Designing an antibody against ribosomal protein bS16

The target is bS16, a protein of the small ribosomal subunit, from Oleidesulfovibrio alaskensis. The site is a mostly helical surface near its C-terminus, and the binder is an antibody Fv.

Target sequence: MAVKLRLTRMGNKKRAFYRIIAINSEARREGRPLDYIGYYNPMVDPAEVKIDTEKVQKWLERGAEPTDTVRALLKKNAQ

Starting design: VH: QVQLLESGAELARPGASVKLSCKASGYTFTKFPIQWVRQRPGQGLEWIGAIDPKDGDTRYSQKFKGKATLTADTSSSTASMQLSSLASEDSAVYYCARLTIHVSYWGQGTSVTVSS VL: DIQMTQSPSSLSASLGGKVTITCKANQDISDYLAWYQHKPGKGPRLLIYYAAVLISGISSRFSGSGSGRDYSFSISNLEPEDAATYYCLQGYTDLLTFGGGTKLEIK

Modelled complex:
């Protein structure tokens, strides 16, 4: 079972909003998320990022792999 | 929860070989590689190599090719490192670990002393 | 093989002060860099991953920054328990590489 940490788009065409989720990348393409770990709102300045770092660490310990976008957000959220 | 239990201290003569072991518990042994790291007295940490217990695939630091041989026994959840042709510079503490860039579990270390 | 050049090799600083340690890779490692603390008689302790992400439970006095080949690690408001040897670790490839280490003394 390959688990990814990735963004999923929420909101409408005019108001992009993203949840950061853990998801099984092998389960049916539209498989439901295993966990919610945060969000990213690019529609405000500065962009708003919230990440539950304890959840991130638990998923990383289980072998989850962040996408490049999530890795970049984790770094940005660190400061 | 995750535990890596290393074998006891070793005393060896120059030219001999020793085999160090690392018993894993608290997780599925075949899911993650086992890394080996050494620290000589007064020196920094040196990565030696890694073994993937699932298929026995190994990676070695260039410095340790020919010195270290890594194996894993899935039936006992034990990784092993054999150090060959021991010399005084091989005296060190040897760690097994489960390492990625974001996860870190370490054994307690095994002291190897090579006395001439 | 990726080479990591860590500097300085040793450092002495006063309580309440700030120190900065650097690691330079011989190629781009795309933020696949961690910082470790190692005290005698204990196993190495992971502090920071992805160059800047603090492990949960680690003091915010520790910080990391940098990108590409050039990375920095800082400790602010130094406390006596910060005396240790610090290492960077690259994990961009499956051939891991530690920096040479920085021994920090608190005076």
């Amino acid at each position: 079972m390959a688990v990814k940490l990735r963004l999923t788009r929420m909101g409408n065409k005019k108001r992009a909003f993203y949840r950061i989720i853990a998801i099984n990348s092998e389960a049916r393409r539209e498989g439901r998320p295993l966990d919610y770990i945060g969000y990213y709102n690019p529609m405000v300045d500065p962009a708003e990022v919230k990440i539950d770092t304890e959840k991130v660490q638990k998923w990383l310990e289980r072998g989850a792999e962040p996408t490049d976008t999530v890795r970049a957000l984790l770094k940005k959220n660190a400061q | 929860q995750v535990q890596l239990l290393e074998s006891g201290a070793e005393l060896a003569r120059p030219g001999a070989s020793v085999k160090l072991s690392c018993k894993a518990s608290g997780y599925t042994f075949t899911k993650f590689p086992i890394q080996w790291v050494r620290q000589r007295p007064g020196q920094g940490l040196e990565w030696i190599g890694a073994i993937d217990p699932k298929d026995g695939d190994t990676r070695y630091s260039q410095k340790f090719k020919g010195k270290a041989t890594l194996t894993a026994d899935t039936s006992s959840s034990t990784a092993s490192m054999q150090l060959s042709s021991l010399a005084s510079e091989d005296s060190a503490v040897y760690y097994c670990a489960r390492l990625t860039i974001h996860v870190s579990y370490w054994g307690q270390g095994t002291s190897v002393t090579v006395s001439s | 093989d990726i080479q990591m050049t860590q500097s300085p090799s040793s450092l002495s600083a006063s309580l309440g002060g700030k120190v900065t340690i650097t690691c330079k890779a011989n190629q781009d490692i795309s933020d696949y860099l961690a910082w470790y603390q190692h005290k005698p008689g204990k196993g190495p302790r992971l502090l920071i991953y992805y160059a800047a992400v603090l492990i949960s439970g680690i003091s915010s006095r520790f910080s990391g920054s940098g990108s590409g080949r050039d990375y920095s690690f800082s400790i602010s408001n130094l406390e006596p328990e910060d005396a240790a040897t610090y290492y960077c670790l690259q994990g961009y490839t499956d051939l891991l590489t530690f920096g040479g280490g920085t021994k920090l003394e608190i005076k």

Binder residues are marked HC (heavy chain) or LC (light chain), and unmarked residues belong to the target. Numbering is sequential along each chain. All structures and binding outcomes here are predicted by computation, not measured.

At the start, the HC loops meet the stretch from L60 to G63. The LC's first loop, CDR-L1, faces R71 and K75, while CDR-L2 and its neighbouring framework reach Q57, L60, P66, R71, L74 and K75. Each candidate is made from, and compared with, the best design so far.

Candidate 1. With LC edits I to M at position 55, S to L at 56 and D to S at 94 introduced, predicted affinity rises. LC M55 lies against Q57, as isoleucine did. LC L56 keeps the backbone hydrogen bond to Q57 and adds contact with E54, plausibly burying more surface, though HC V103 leaves L60. LC position 94 has no lasting target contact either way. All three edits carry forward.

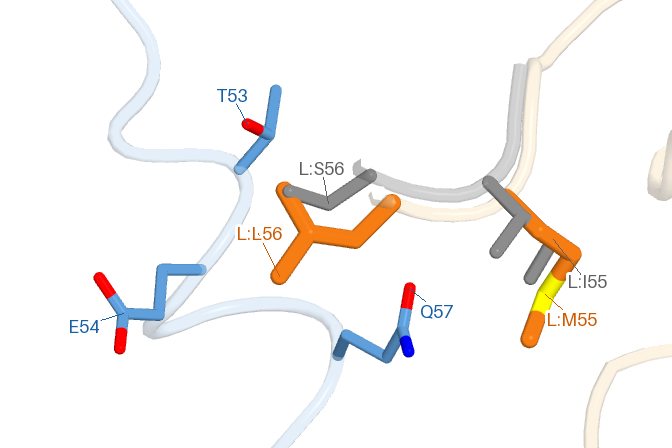
LC S56L and I55M beside T53, E54 and Q57, with old side chains in gray, new ones in orange and target residues in blue. The close-ups each come from a single predicted structure, whose polar contacts are dashed; the text goes by what most predictions agree on, which may be fewer bonds.

Candidate 2. With H to V at HC position 102, Y to D at LC 32 and A to L at LC 52, the modelled hold on the target loosens. HC V102 still meets L60, and LC L52 still meets K75. LC D32 trades tyrosine's hydrogen bond and packing with R71 for a salt bridge. Nearby, LC Y50 shifts from L74 to K75, LC V53 also picks up K75, and LC G66 loses its backbone hydrogen bond there. That rearrangement may cost more than the salt bridge returns. The edits are dropped.

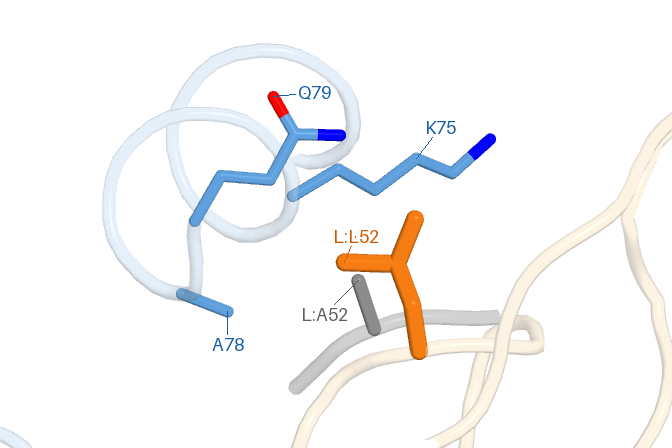
LC A52L beside K75, A78 and Q79.

Candidate 3. Following LC edits A to H at position 52 and M to F at 55, the complex shows greatly impaired predicted binding. The old side chains rested against K75 and Q57, respectively. Rigid rings may crowd those spots, but the model cannot place this binder reliably, so that is only a guess. Neither edit is kept.

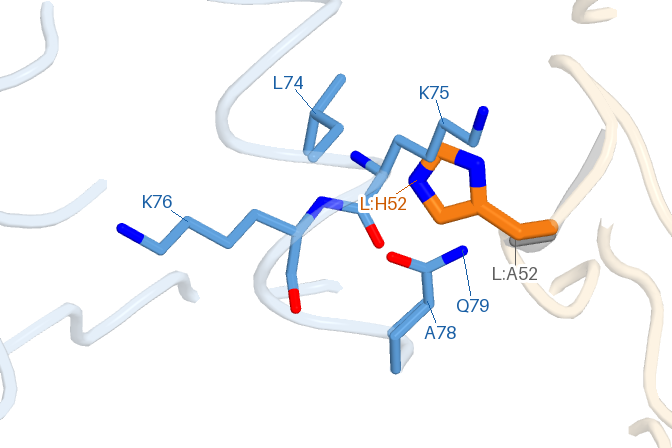
LC A52H laid onto the earlier design's pose, near L74, K75, A78 and Q79.

Candidate 4. If the LC undergoes Y to H at position 50 and V to R at 53, the complex is expected to form far less readily. LC Y50 spanned P66, R71 and L74, while LC V53 touched L74 and A78. No dependable structure emerges, but a smaller polar ring and a positive charge seem poor partners for a greasy patch bordered by R71 and K75. Both are discarded.

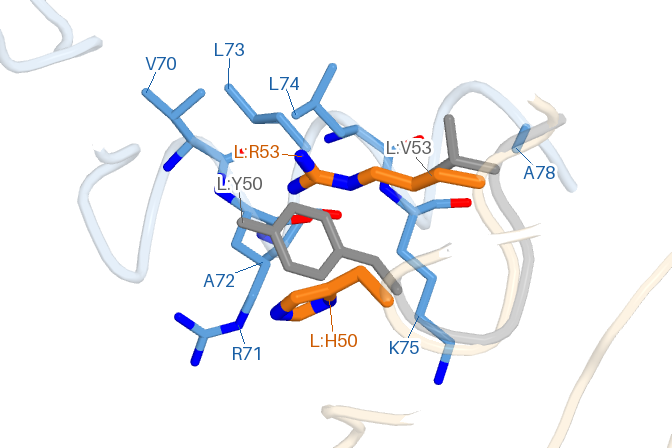
LC Y50H and V53R laid onto the earlier design's pose, near R71, L74, K75 and A78.

Candidate 5. With LC edits M to I at position 55 and L to S at 56 introduced, predicted affinity falls. Restoring these starting residues preserves the Q57 contacts and returns HC V103 to L60, but gives up E54. Since LC S94 stays, this shows the pair matters in its own right, perhaps through leucine's longer reach. LC M55 and L56 remain.

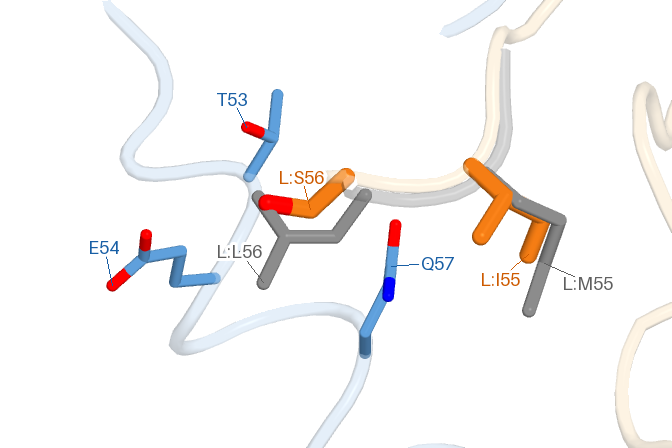
LC L56S and M55I beside T53, E54 and Q57.

Candidate 6. With LC edits Y to V at position 32 and Y to I at 50, the computed hold loosens. LC V32 still touches R71 but cannot donate or accept a side-chain hydrogen bond. LC I50 keeps R71 and L74 and gains K75, yet loses P66. A branched side chain probably covers this patch less well than a flat ring, though either edit could be responsible. Neither is kept.

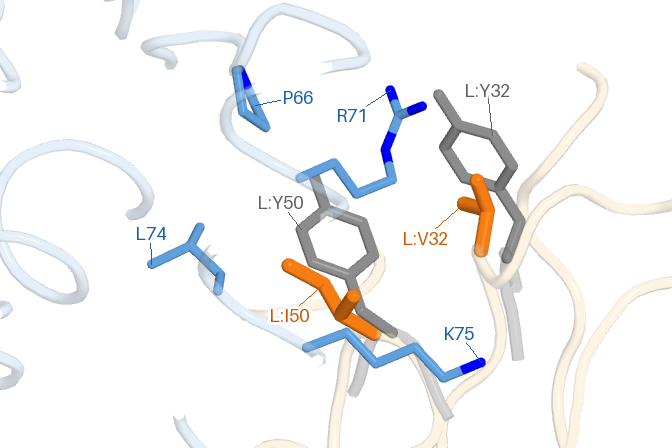
LC Y50I and Y32V among P66, R71, L74 and K75.

Candidate 7. Following LC edits Y to F at position 32 and Y to W at 49, predicted binding is severely impaired. The first removes the hydroxyl from a residue that hydrogen-bonded to R71, and the second enlarges a framework ring lying against L60. The binder's placement becomes uncertain. Candidate 6 stayed docked without that hydroxyl, so suspicion leans toward the bulk of LC W49. Both are dropped.

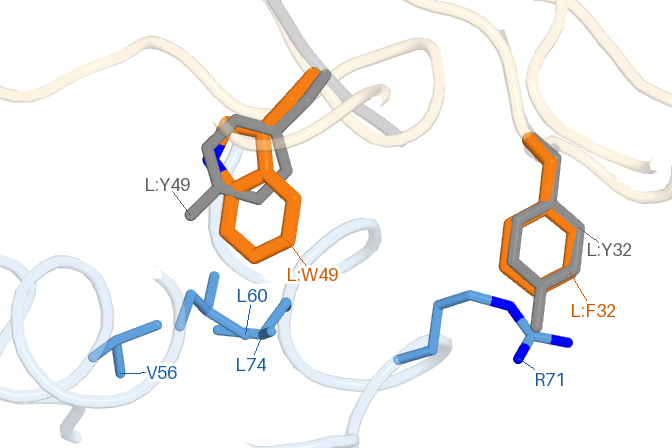
LC Y32F and Y49W laid onto the earlier design's pose, near V56, L60, R71 and L74.

Candidate 8. If the binder undergoes F to W at HC position 32, D to P at LC 31 and Y to L at LC 50, the complex should form far less readily, the model predicts. HC F32 lay against R62 and G63, LC D31 formed a salt bridge with K75, and LC Y50 covered P66, R71 and L74. Proline cannot pair with a charge, but without a trustworthy structure the blame cannot be divided. None carries forward.

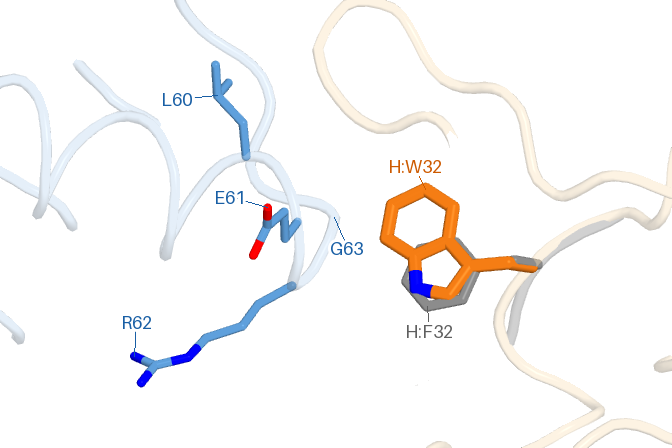
HC F32W laid onto the earlier design's pose, near L60, E61, R62 and G63.

Candidate 9. With H to P at HC position 102 and LC edits S to D at 30, Y to K at 32 and L to R at 54 introduced, predicted affinity rises. LC S30 only brushed R71, whereas LC D30 makes a salt bridge and a backbone hydrogen bond with it. HC P102 keeps the L60 contact and may stiffen its loop, and LC R54 newly grazes A78. There are apparent costs: LC D30 nears the acidic D68, LC K32 puts a positive charge by R71, HC R98 loses its hydrogen bond to E61's backbone, and LC V53 leaves A78. All four edits carry forward, sharing the credit.

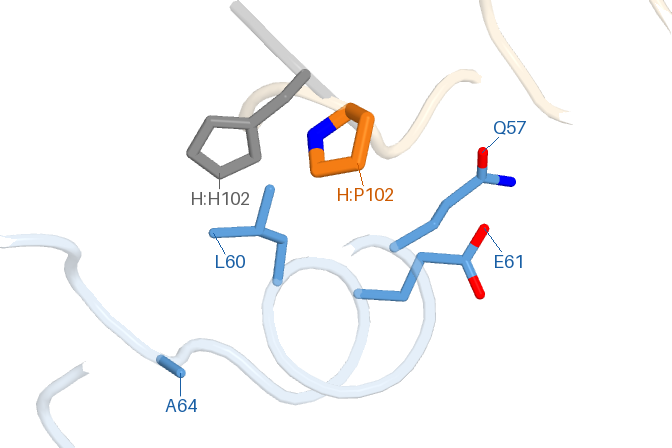
HC H102P beside Q57, L60, E61 and A64.

Candidate 10. With HC edits L to M at position 99, I to V at 101, P to V at 102 and S to G at 104, the modelled hold loosens sharply. HC positions 99 and 104 stay off the target, and HC 101 loses a faint touch on L60. HC V102 keeps L60 and adds packing and a backbone hydrogen bond with Q57, while HC F32 and R98 engage E61. However, LC D30 loses its backbone bond to R71 and moves from near D68 to near E65. The contacts do not explain so large a drop, although losing proline and gaining glycine could make CDR-H3 floppier. The edits are discarded.

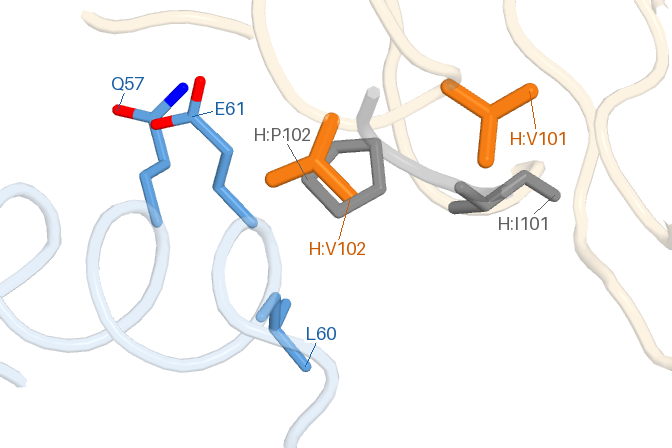
HC P102V and I101V beside Q57, L60 and E61.

Candidate 11. Following LC edits D to Q at position 30, K to Y at 32 and Y to F at 50, predicted binding is about unchanged. LC Q30 keeps the backbone bond to R71 but loses both the salt bridge and the like-charge pairing with D68. LC Y32 replaces a repulsion with packing and a hydrogen bond to R71, so gains and losses may cancel. LC F50 meets P66, R71 and L74 just as tyrosine did, suggesting the ring matters more than its hydroxyl. The best design so far stands.

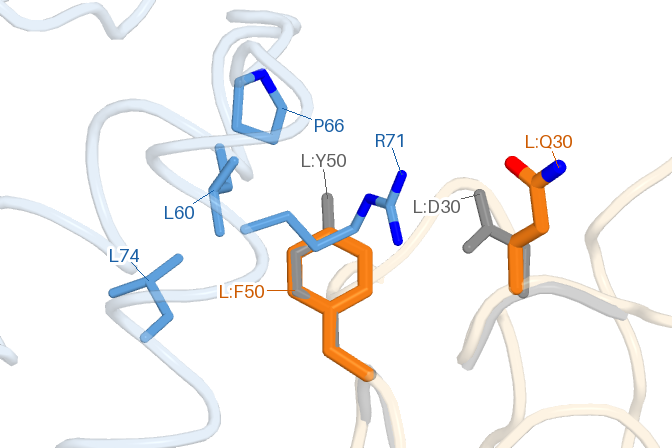
LC Y50F and D30Q among L60, P66, R71 and L74.

Candidate 12. If the LC undergoes Y to M at position 50, A to L at 52, V to I at 53 and L to K at 56, the complex is predicted to form much less readily. These edits remove the ring over P66, R71 and L74, add bulk beside L74 and K75, and replace the leucine against E54 and Q57. Lysine might in principle pair with E54, but no reliable arrangement appears to test that. All are dropped.

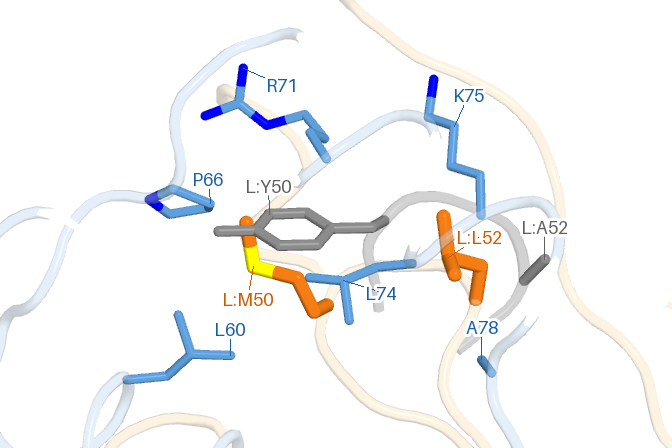
LC Y50M and A52L among L60, P66, R71, L74, K75 and A78.

Candidate 13. With HC edits D to N at position 52 and Y to N at 105 introduced, predicted affinity rises. Neither position holds a lasting target contact before or after, though LC Y50 now also reaches L60. The effect may be indirect, through loop shape or how the two chains sit together, and the contacts cannot settle it. Both edits carry forward.

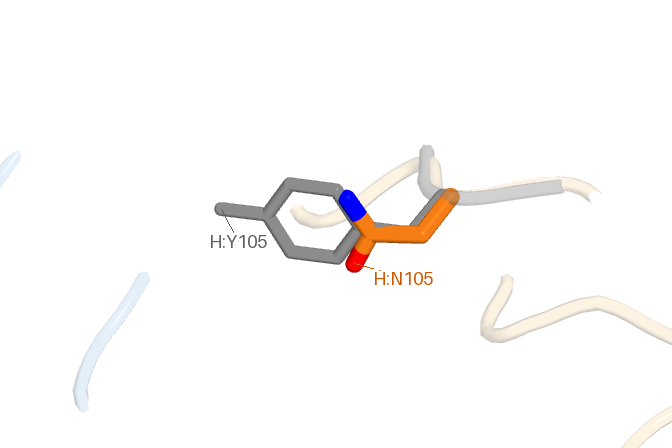
HC Y105N, with no target residue close enough to be drawn.

Candidate 14. With LC edits D to G at position 30, Y to H at 49 and A to L at 52, the computed hold loosens greatly. Glycine forfeits the salt bridge to R71, histidine offers L60 a more polar ring, and leucine adds bulk where alanine just skimmed K75, A78 and Q79. The docking is too uncertain to show which matters most. None is kept.

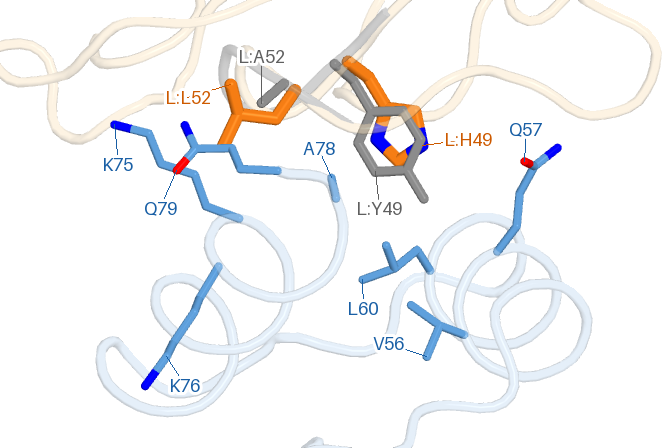
LC A52L and Y49H laid onto the earlier design's pose, near L60, K75, A78 and Q79.

Candidate 15. Following HC edits K to R at position 31 and P to R at 102, plus LC edits M to Q at 55 and L to G at 56, predicted binding is badly impaired. HC K31 only grazed R62, but HC P102 sat against L60, LC M55 against Q57, and LC L56 against E54 and Q57. Making nonpolar contacts charged, polar or absent is a plausible cause, though no credible structure confirms it. The edits are dropped.

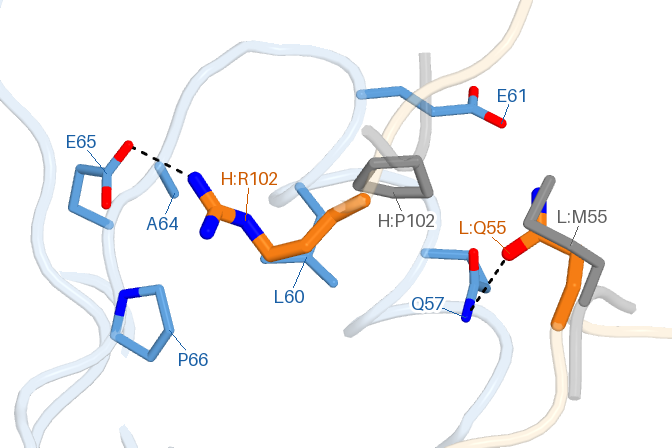
HC P102R and LC M55Q laid onto the earlier design's pose, near Q57, L60 and E61.

The best design overall is candidate 13, which also carries the edits of candidates 1 and 9. Its predicted binding is far better than the starting design's, and its interface is modelled with confidence.

Final design: VH: QVQLLESGAELARPGASVKLSCKASGYTFTKFPIQWVRQRPGQGLEWIGAINPKDGDTRYSQKFKGKATLTADTSSSTASMQLSSLASEDSAVYYCARLTIPVSNWGQGTSVTVSS VL: DIQMTQSPSSLSASLGGKVTITCKANQDIDDKLAWYQHKPGKGPRLLIYYAAVRMLGISSRFSGSGSGRDYSFSISNLEPEDAATYYCLQGYTSLLTFGGGTKLEIK

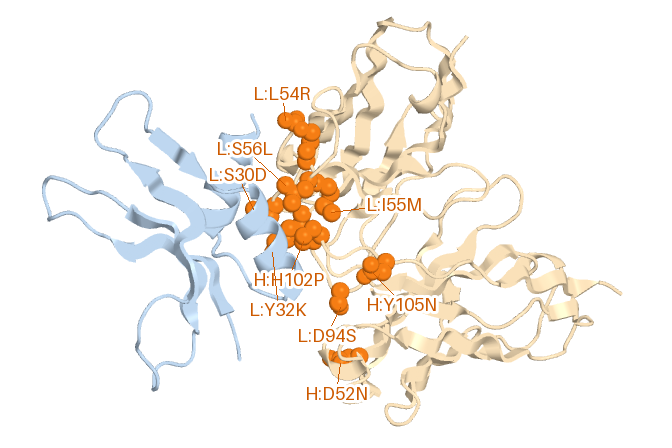
The whole final complex, with the target in pale blue, the binder in pale orange and side chains that differ from the start as orange spheres.

What does this target want? The predictions favor nonpolar cover over L60, P66 and L74, supplied by LC Y49, an aromatic ring at LC 50 (tyrosine or perhaps phenylalanine), LC V53 and a compact HC P102. At one edge, they favor LC M55 and L56 against Q57 and E54, with HC V103 beside E61. At the other, K75 pairs with the acidic LC D31 and the backbone of LC G66. R71 appears to accept either a salt bridge from LC D30 or a tyrosine at LC 32 alongside LC Q30. Away from the interface, the asparagine pair at HC 52 and 105 is also favored.

The predictions argue against enlarging LC A52, replacing LC Y49, putting an aliphatic or more polar residue at LC 50, or introducing charge into the nonpolar contacts. Every candidate that did so fared worse, although each carried other edits, so these are patterns and not verdicts on single residues.